The target is a DUF7455 domain-containing protein from Actinomycetes: MTTTASPDLTASALTAADRCDACGAQGYVRVLMDAGELIFCAHHARKHAETIDRVATHVHDETSKLYEPESAEA

The starting binder is a 113-residue nanobody (VHH): QVQLQESGGGLVQPGGSLRLSCAASGTGLSSDFVGWYRQAPGKERELVASILLFGRINYAESVEGRFTISRDNVKNTLYLQMNSLKPEDTAMYYCRDGLYNSWGQGTQVTVSS

Predicted starting complex, target first:
């Protein structure tokens, strides 16, 4: 109802339904451009990091979820 | 250096069709992160259609279903097929290579009865 909902929570909330545009694995990085958006898994976000840096106007990165103590600790 | 060259614009009646082409000299047109933008008199430049990475294609809502962006990998040429043209499609159309941040000079499209 209110306009105070966080844009990061709405725009940045990647779920299992958000798939990497390269391979279809779960997406963890959303890249925004004036020409649209792309979603990457952690692997492809690293592989394409230079390109992302050149084209993105905004990058929403949830890859820290892979390293959270209760789920991503190796 | 990349020089982009648009062609195919012109005057057309409502409901008509045009195909725009964009070719690059020098290093060639990028395979990805390429698109078409347009600017109508008194309006800001807006995205019309784009090809991003991995075959992702986007269209502005106002043109979806009527315009088709495509790329000929042999000719290294970007196209915009514009069908069912409306007077509100009247604008200068620009090709952009977003990887090199390069723009063409534009081709005028005028849709009038």
């Amino acid at each position: 109802m209110t306009t105070t909902a966080s844009p990061d929570l709405t725009a940045s909330a990647l779920t299992a339904a958000d798939r990497c545009d390269a391979c279809g694995a779960q997406g963890y990085v959303r890249v925004l451009m004036d020409a649209g958006e792309l979603i990457f898994c952690a692997h492809h976000a690293r592989k394409h990091a230079e390109t992302i840096d050149r084209v993105a106007t905004h990058v929403h990165d949830e890859t820290s979820k892979l390293y959270e103590p209760e789920s991503a600790e190796a | 250096q990349v020089q982009l060259q648009e062609s195919g614009g012109g005057l057309v009646q409502p409901g008509g069709s045009l195909r725009l082409s964009c070719a690059a000299s020098g290093t060639g047109l990028s395979s990805d992160f390429v698109g078409w933008y347009r600017q109508a008199p008194g309006k800001e430049r807006e995205l019309v259609a784009s090809i991003l990475l991995f075959g992702r294609i986007n269209y502005a809502e106002s043109v979806e279903g009527r315009f088709t962006i495509s790329r000929d990998n042999v000719k290294n040429t970007l196209y915009l097929q514009m069908n069912s043209l409306k007077p509100e499609d009247t604008a200068m159309y620009y090709c952009r290579d977003g990887l090199y941040n390069s723009w063409g000079q534009g081709t005028q499209v005028t849709v009038s009865s």

The site on the target spans strand residues M33, E37, L38 and F40, helix residues H48, T51, R54 and V55, and loop residues D21, A22, D34, A35 and G36. Numbering runs sequentially along each chain and follows no antibody scheme. All structures and binding effects described here are inferred by computation, not observed in experiments.

Is the predicted effect on affinity positive, negative or null when the binder changes S to I at position 50, F to H at position 54 and L to G at position 99?

Result: Strongly negative. In the starting binder, S50 hydrogen-bonds to the backbone of target A35, F54 rests against target D21, A22, F40 and H48, and the backbone of L99 hydrogen-bonds to target R54. The variant cannot be placed reliably on the target, and no single mutation can be blamed.

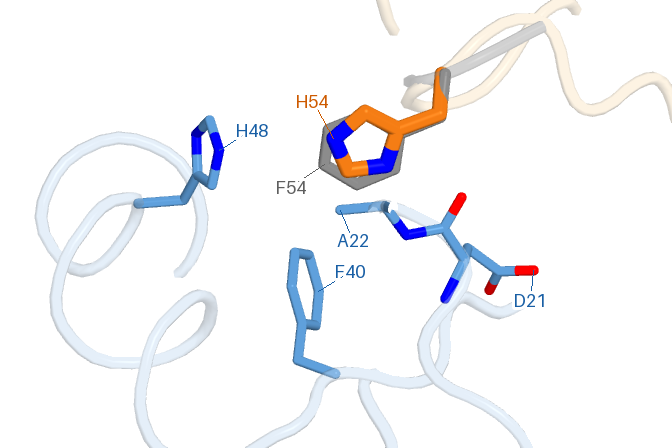
F to H at position 54, overlaid on the earlier pose, with the old side chain gray, the new one orange and target D21, A22, F40 and H48 blue. Only one of the repeated predictions is pictured each time, with dashes for its possible hydrogen bonds; the description keeps to bonds found in a majority of the models.

Is modelled binding increased, decreased or unchanged by R to L at position 56?

Result: Decreased. Binder R56, in CDR2, forms a salt bridge with target D21 and lies against target L38. Leucine keeps some hydrocarbon but has no charge, which may explain why the variant finds no dependable pose.

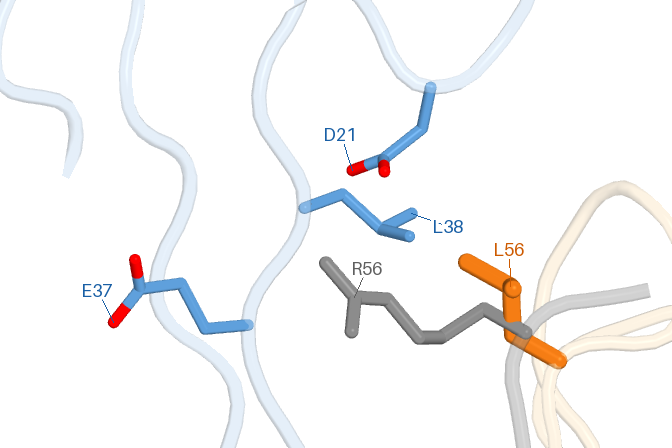
R to L at position 56, with target D21, E37 and L38.

What is the predicted effect on binding of L to F at position 52?

Result: Negative, and by a wide margin. Binder L52, in CDR2, fits against target M33, A35, G36 and L38. The variant's placement is uncertain, but a rigid aromatic ring plausibly suits this spot less well than leucine's branched tip.

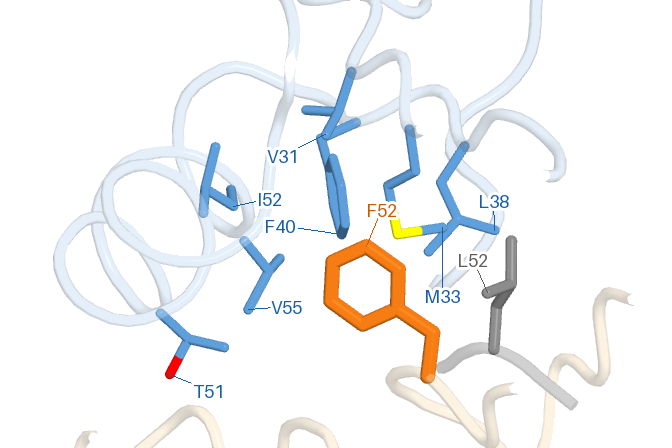
L to F at position 52, with target residues including M33, L38 and F40.

Should F to I at position 54 be considered a predicted gain-of-binding variant?

Result: No, it is expected to lose much of its binding. The ring of binder F54, in CDR2, reaches from target D21 and A22 to the rings of target F40 and H48. Isoleucine yields no convincing complex, suggesting that hydrophobicity alone cannot replace a broad, flat side chain.

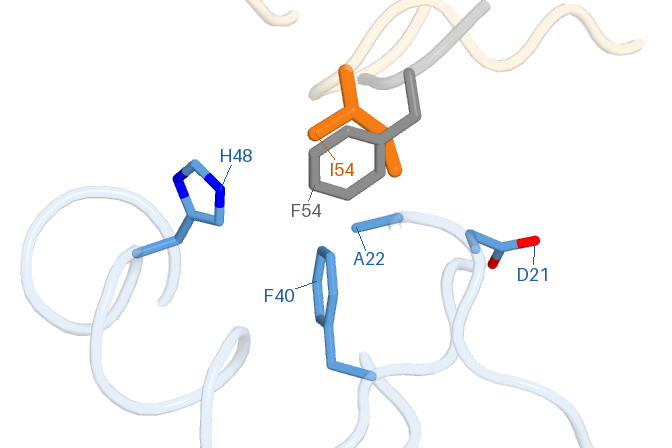
F to I at position 54, with target D21, A22, F40 and H48.

Is a gain, a loss or no change predicted from combining L to V at position 52, L to G at position 53 and L to F at position 99?

Result: A large loss. The mutations shorten binder L52, remove the L53 side chain that meets target F40 and H48, and enlarge the CDR3 residue beside target R54. No trustworthy pose emerges, and this variant cannot separate the three effects.

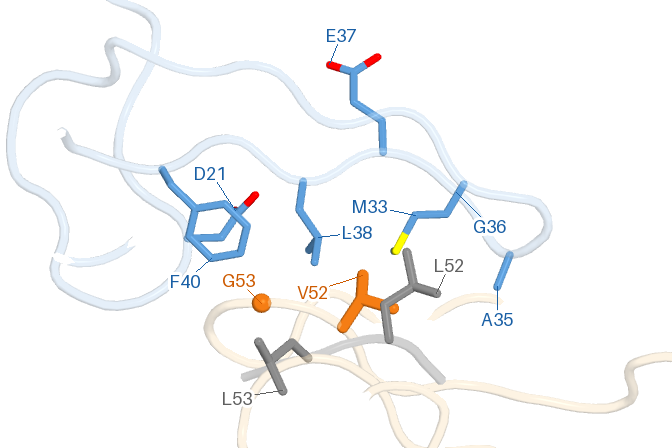
L to V at position 52 and L to G at position 53, with target residues including M33, L38 and F40.

In computed binding, is L to R at position 52 an improvement or a regression over the running best?

Result: A severe regression. Arginine brings a long, charged side chain to where leucine meets the nonpolar M33 and L38 of the target. Burying that charge is probably costly, though the new contacts cannot be established.

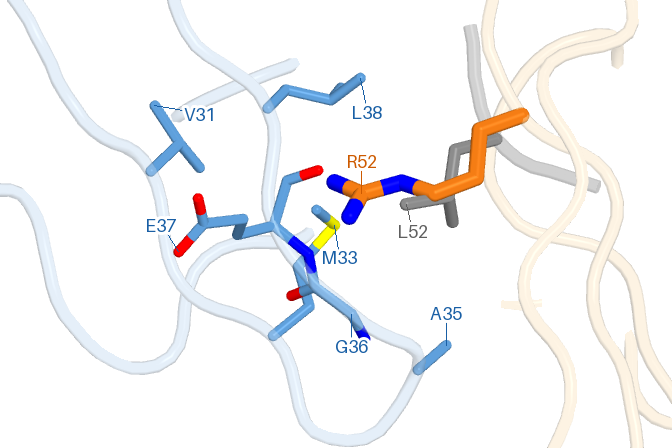
L to R at position 52, overlaid on the earlier pose, with target residues including M33, A35 and L38.

Is the expected effect of F to G at position 33 on affinity positive, negative or null?

Result: Negative. Binder F33, in CDR1, covers target M33, L38, T51 and V55. Glycine presumably leaves this largely hydrophobic patch unfilled, and the variant has no well-defined binding position.

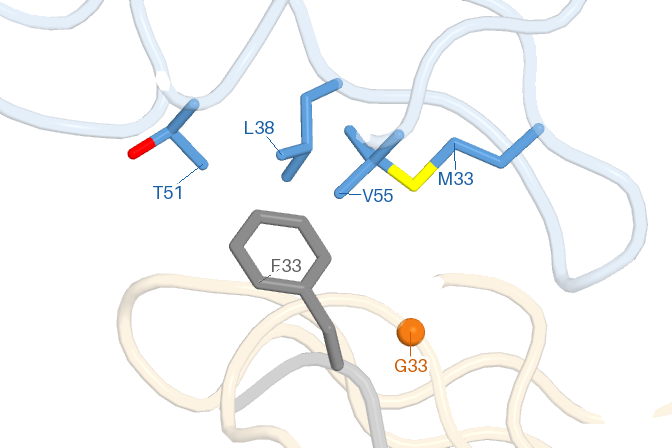
F to G at position 33, with target M33, L38, T51 and V55.

Does F to D at position 54 leave predicted binding increased, decreased or unchanged?

Result: Greatly decreased. Aspartate removes the ring that lies against target F40 and H48 and would put a negative charge near target D21. Either could hurt, but the pose is too uncertain to tell which matters more.

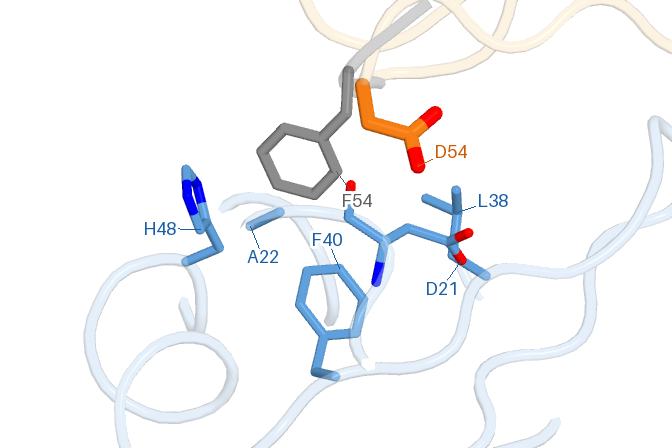
F to D at position 54, overlaid on the earlier pose, with target D21, A22, L38, F40 and H48.

What is the modelled effect of L to V at position 52 on binding, in brief?

Result: Sharply negative. Valine is one carbon smaller and may not reach the surface around target M33 and L38, and the complex is not reliably resolved. Since this mutation is so damaging alone, the earlier triple variant containing it says little about binder positions 53 and 99.

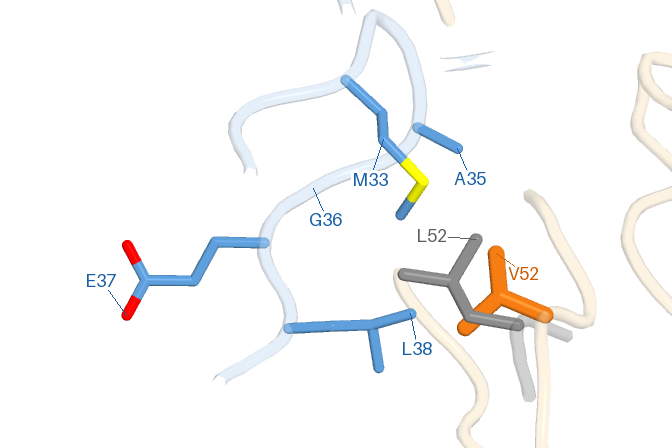
L to V at position 52, with target M33, A35, G36, E37 and L38.

Do S to A at position 50, G to D at position 98 and Y to T at position 100 together make a gain-of-binding variant?

Result: Yes, it is predicted to gain binding, and all three mutations enter the running best. Binder A50 gives up serine's hydrogen bond and only grazes target A35. In CDR3, D98 lightly brushes target A35, R54 and V55, where glycine brushes only V55, while T100, like the tyrosine it replaces, hardly meets target R54.

Binder Y37 also loses its hydrogen bond to target D34, and binder L52 its contact with target M33. These contacts do not explain the gain, and the credit belongs to the combination.

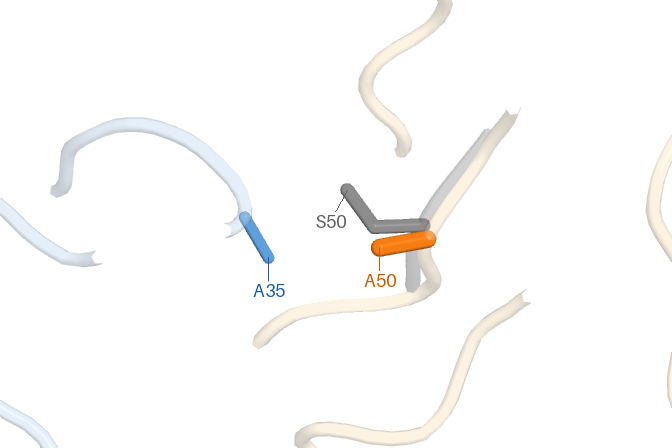
S to A at position 50, with target A35.

Gain, loss or no change in predicted binding from R to D at position 96?

Result: A large loss. Binder R96, in CDR3, forms a salt bridge with target D34. Reversing the charge likely turns attraction into repulsion, and no credible pose remains.

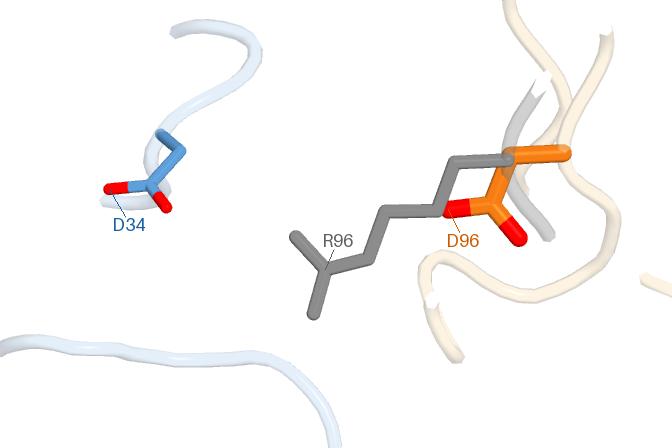
R to D at position 96, with target D34.

With A50, D98 and T100 now in the binder, is L to F at position 52 a predicted improvement or a regression?

Result: A severe regression again. Leucine here contacts target A35 and L38, and phenylalanine adds target M33 and G36, but neighbouring binder L53 loses its hold on target F40. The ring may win its extra contacts at the expense of the loop's overall fit.

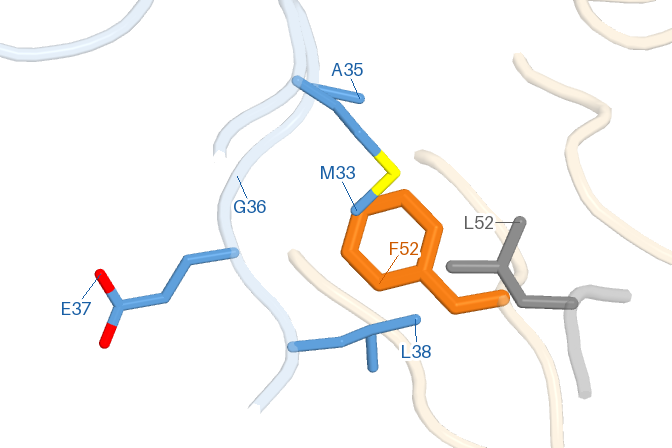
L to F at position 52, with target M33, A35, G36, E37 and L38.

Is the computed effect of F to I at position 33 on affinity positive, negative or null?

Result: Positive, and I33 joins the running best. Isoleucine stays against target M33 and V55 while giving up target L38 and T51. Other binder residues move onto those: L53 gains target L38, and L99 gains target T51. A smaller hydrophobic side chain may let its neighbours settle while still covering a patch that glycine would leave bare.

There are apparent costs too. Binder L53 leaves target H48, binder L99 loses its backbone hydrogen bond to target R54, and binder D98 comes close to the similarly charged target D34.

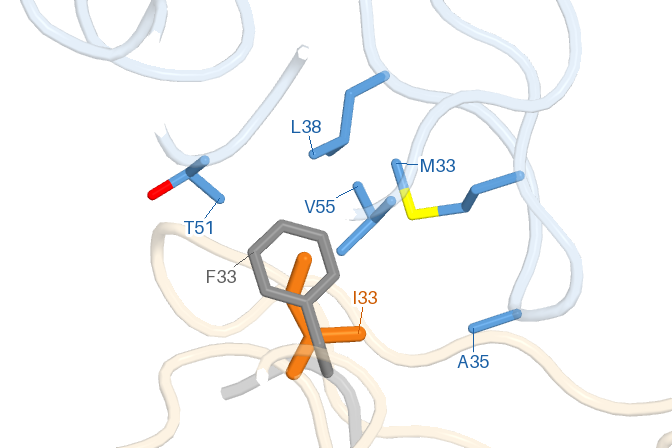
F to I at position 33, with target M33, A35, L38, T51 and V55.

Is binding expected to be increased, decreased or unchanged by L to Q at position 53?

Result: Greatly decreased. Binder L53, in CDR2, sits against target L38 and F40, whereas glutamine makes only glancing contact with target L38, F40, H48 and T51. A polar amide seems a poor partner for this greasy stretch of strand.

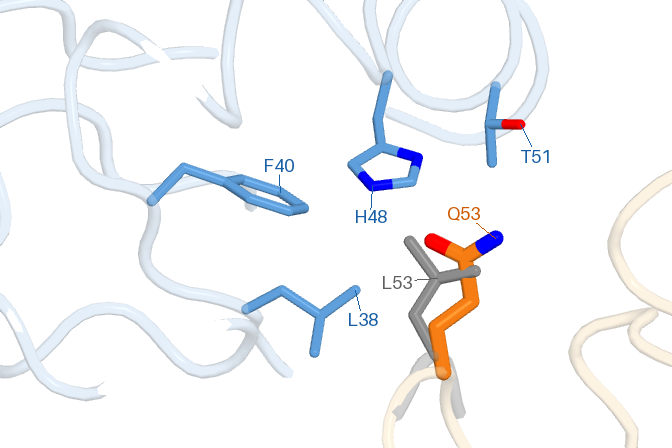
L to Q at position 53, with target L38, F40, H48 and T51.

What is the predicted effect of L to F at position 53 on binding?

Result: Negative. Phenylalanine keeps the contacts with target L38 and F40 and adds target T51, but binder F54 loses target H48 and binder R56 loses target L38. Staying hydrophobic appears less harmful than turning polar, yet the added bulk probably displaces its neighbours.

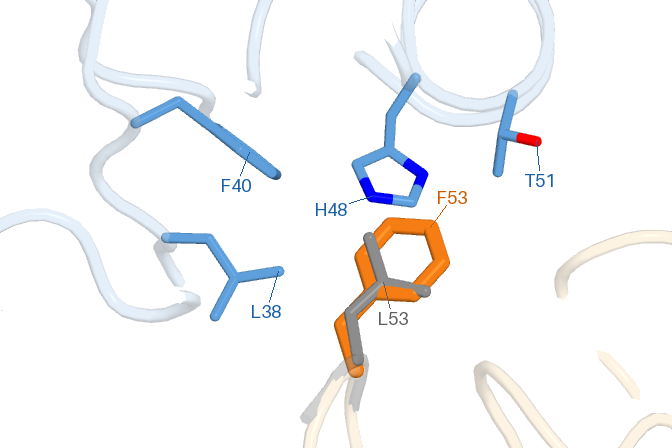
L to F at position 53, with target L38, F40, H48 and T51.

On the present running best, should F to D at position 54 be considered a gain-of-binding variant?

Result: No, a large loss of binding is predicted. Binder F54 still lies against target D21, A22, F40 and H48, and aspartate again leaves the binder without a clear placement. The mutations adopted elsewhere do not appear to make this ring dispensable.

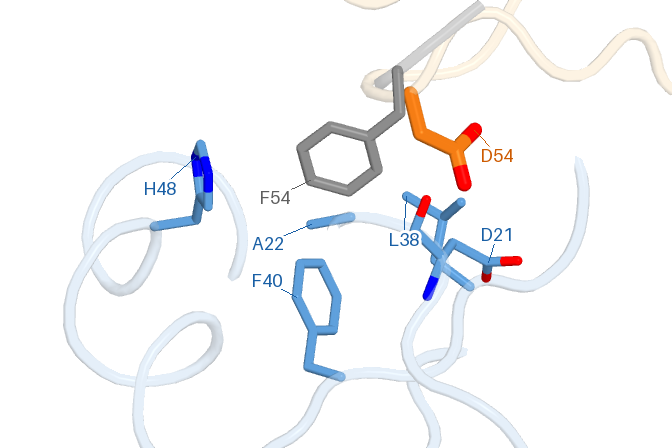
F to D at position 54, overlaid on the earlier pose, with target D21, A22, L38, F40 and H48.

Gain, loss or no change in modelled binding from L to T at position 99?

Result: Gain, and T99 is carried forward. Leucine in this CDR3 position presses against target T51 and R54, while threonine only skims target T51, R54 and V55. A small polar residue may sit more comfortably beside this partly polar helix face, but the contacts alone do not account for the gain.

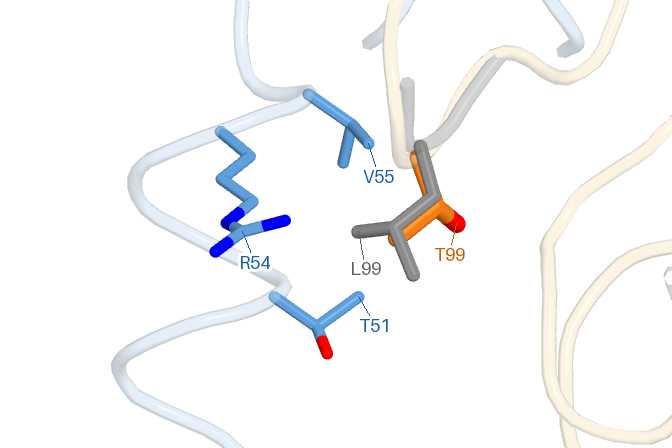
L to T at position 99, with target T51, R54 and V55.

The best design overall is: QVQLQESGGGLVQPGGSLRLSCAASGTGLSSDIVGWYRQAPGKERELVAAILLFGRINYAESVEGRFTISRDNVKNTLYLQMNSLKPEDTAMYYCRDDTTNSWGQGTQVTVSS

It differs from the start by I33, A50, D98, T99 and T100 and is predicted to be a far better binder, with moderate confidence in its modelled interface.

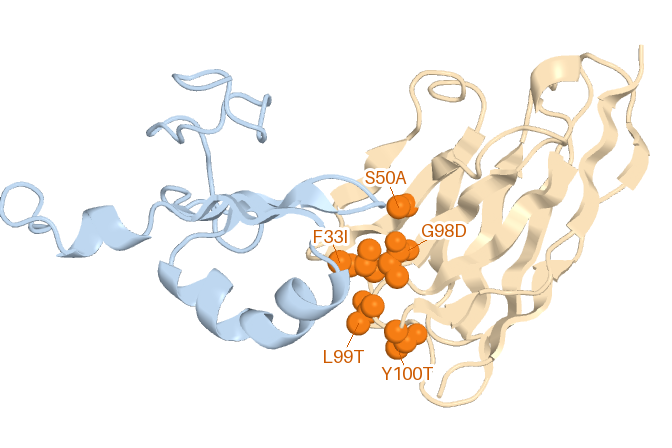
The final complex, with the target pale blue, the binder pale orange and the side chains that differ from the start as orange spheres.

What does this target want from a binder?

The predictions favor a closely fitted hydrophobic CDR2: leucine at position 52 against target A35 and L38, leucine at 53 against target L38 and F40, and phenylalanine at 54 against target D21, A22, F40 and H48. At binder position 33 they favor a medium-sized hydrophobic residue, isoleucine, over target M33 and V55. They also favor arginines at binder positions 56 and 96, paired with target D21 and D34 respectively.

Around this core, binder Y37 meets target D34, binder L47 and A50 meet target A35, and binder N58 hydrogen-bonds to that alanine's backbone, although none is tested alone. Threonine is preferred to leucine at binder position 99, while A50, D98 and T100 are supported only as a set.

The predictions argue against removing or reversing either arginine's charge, replacing the ring at binder position 54 with an aliphatic or acidic side chain, resizing or charging position 52, making 53 polar or bulkier, and stripping 33 to glycine. They favor side chains that fit together over any one side chain that merely touches more of the target.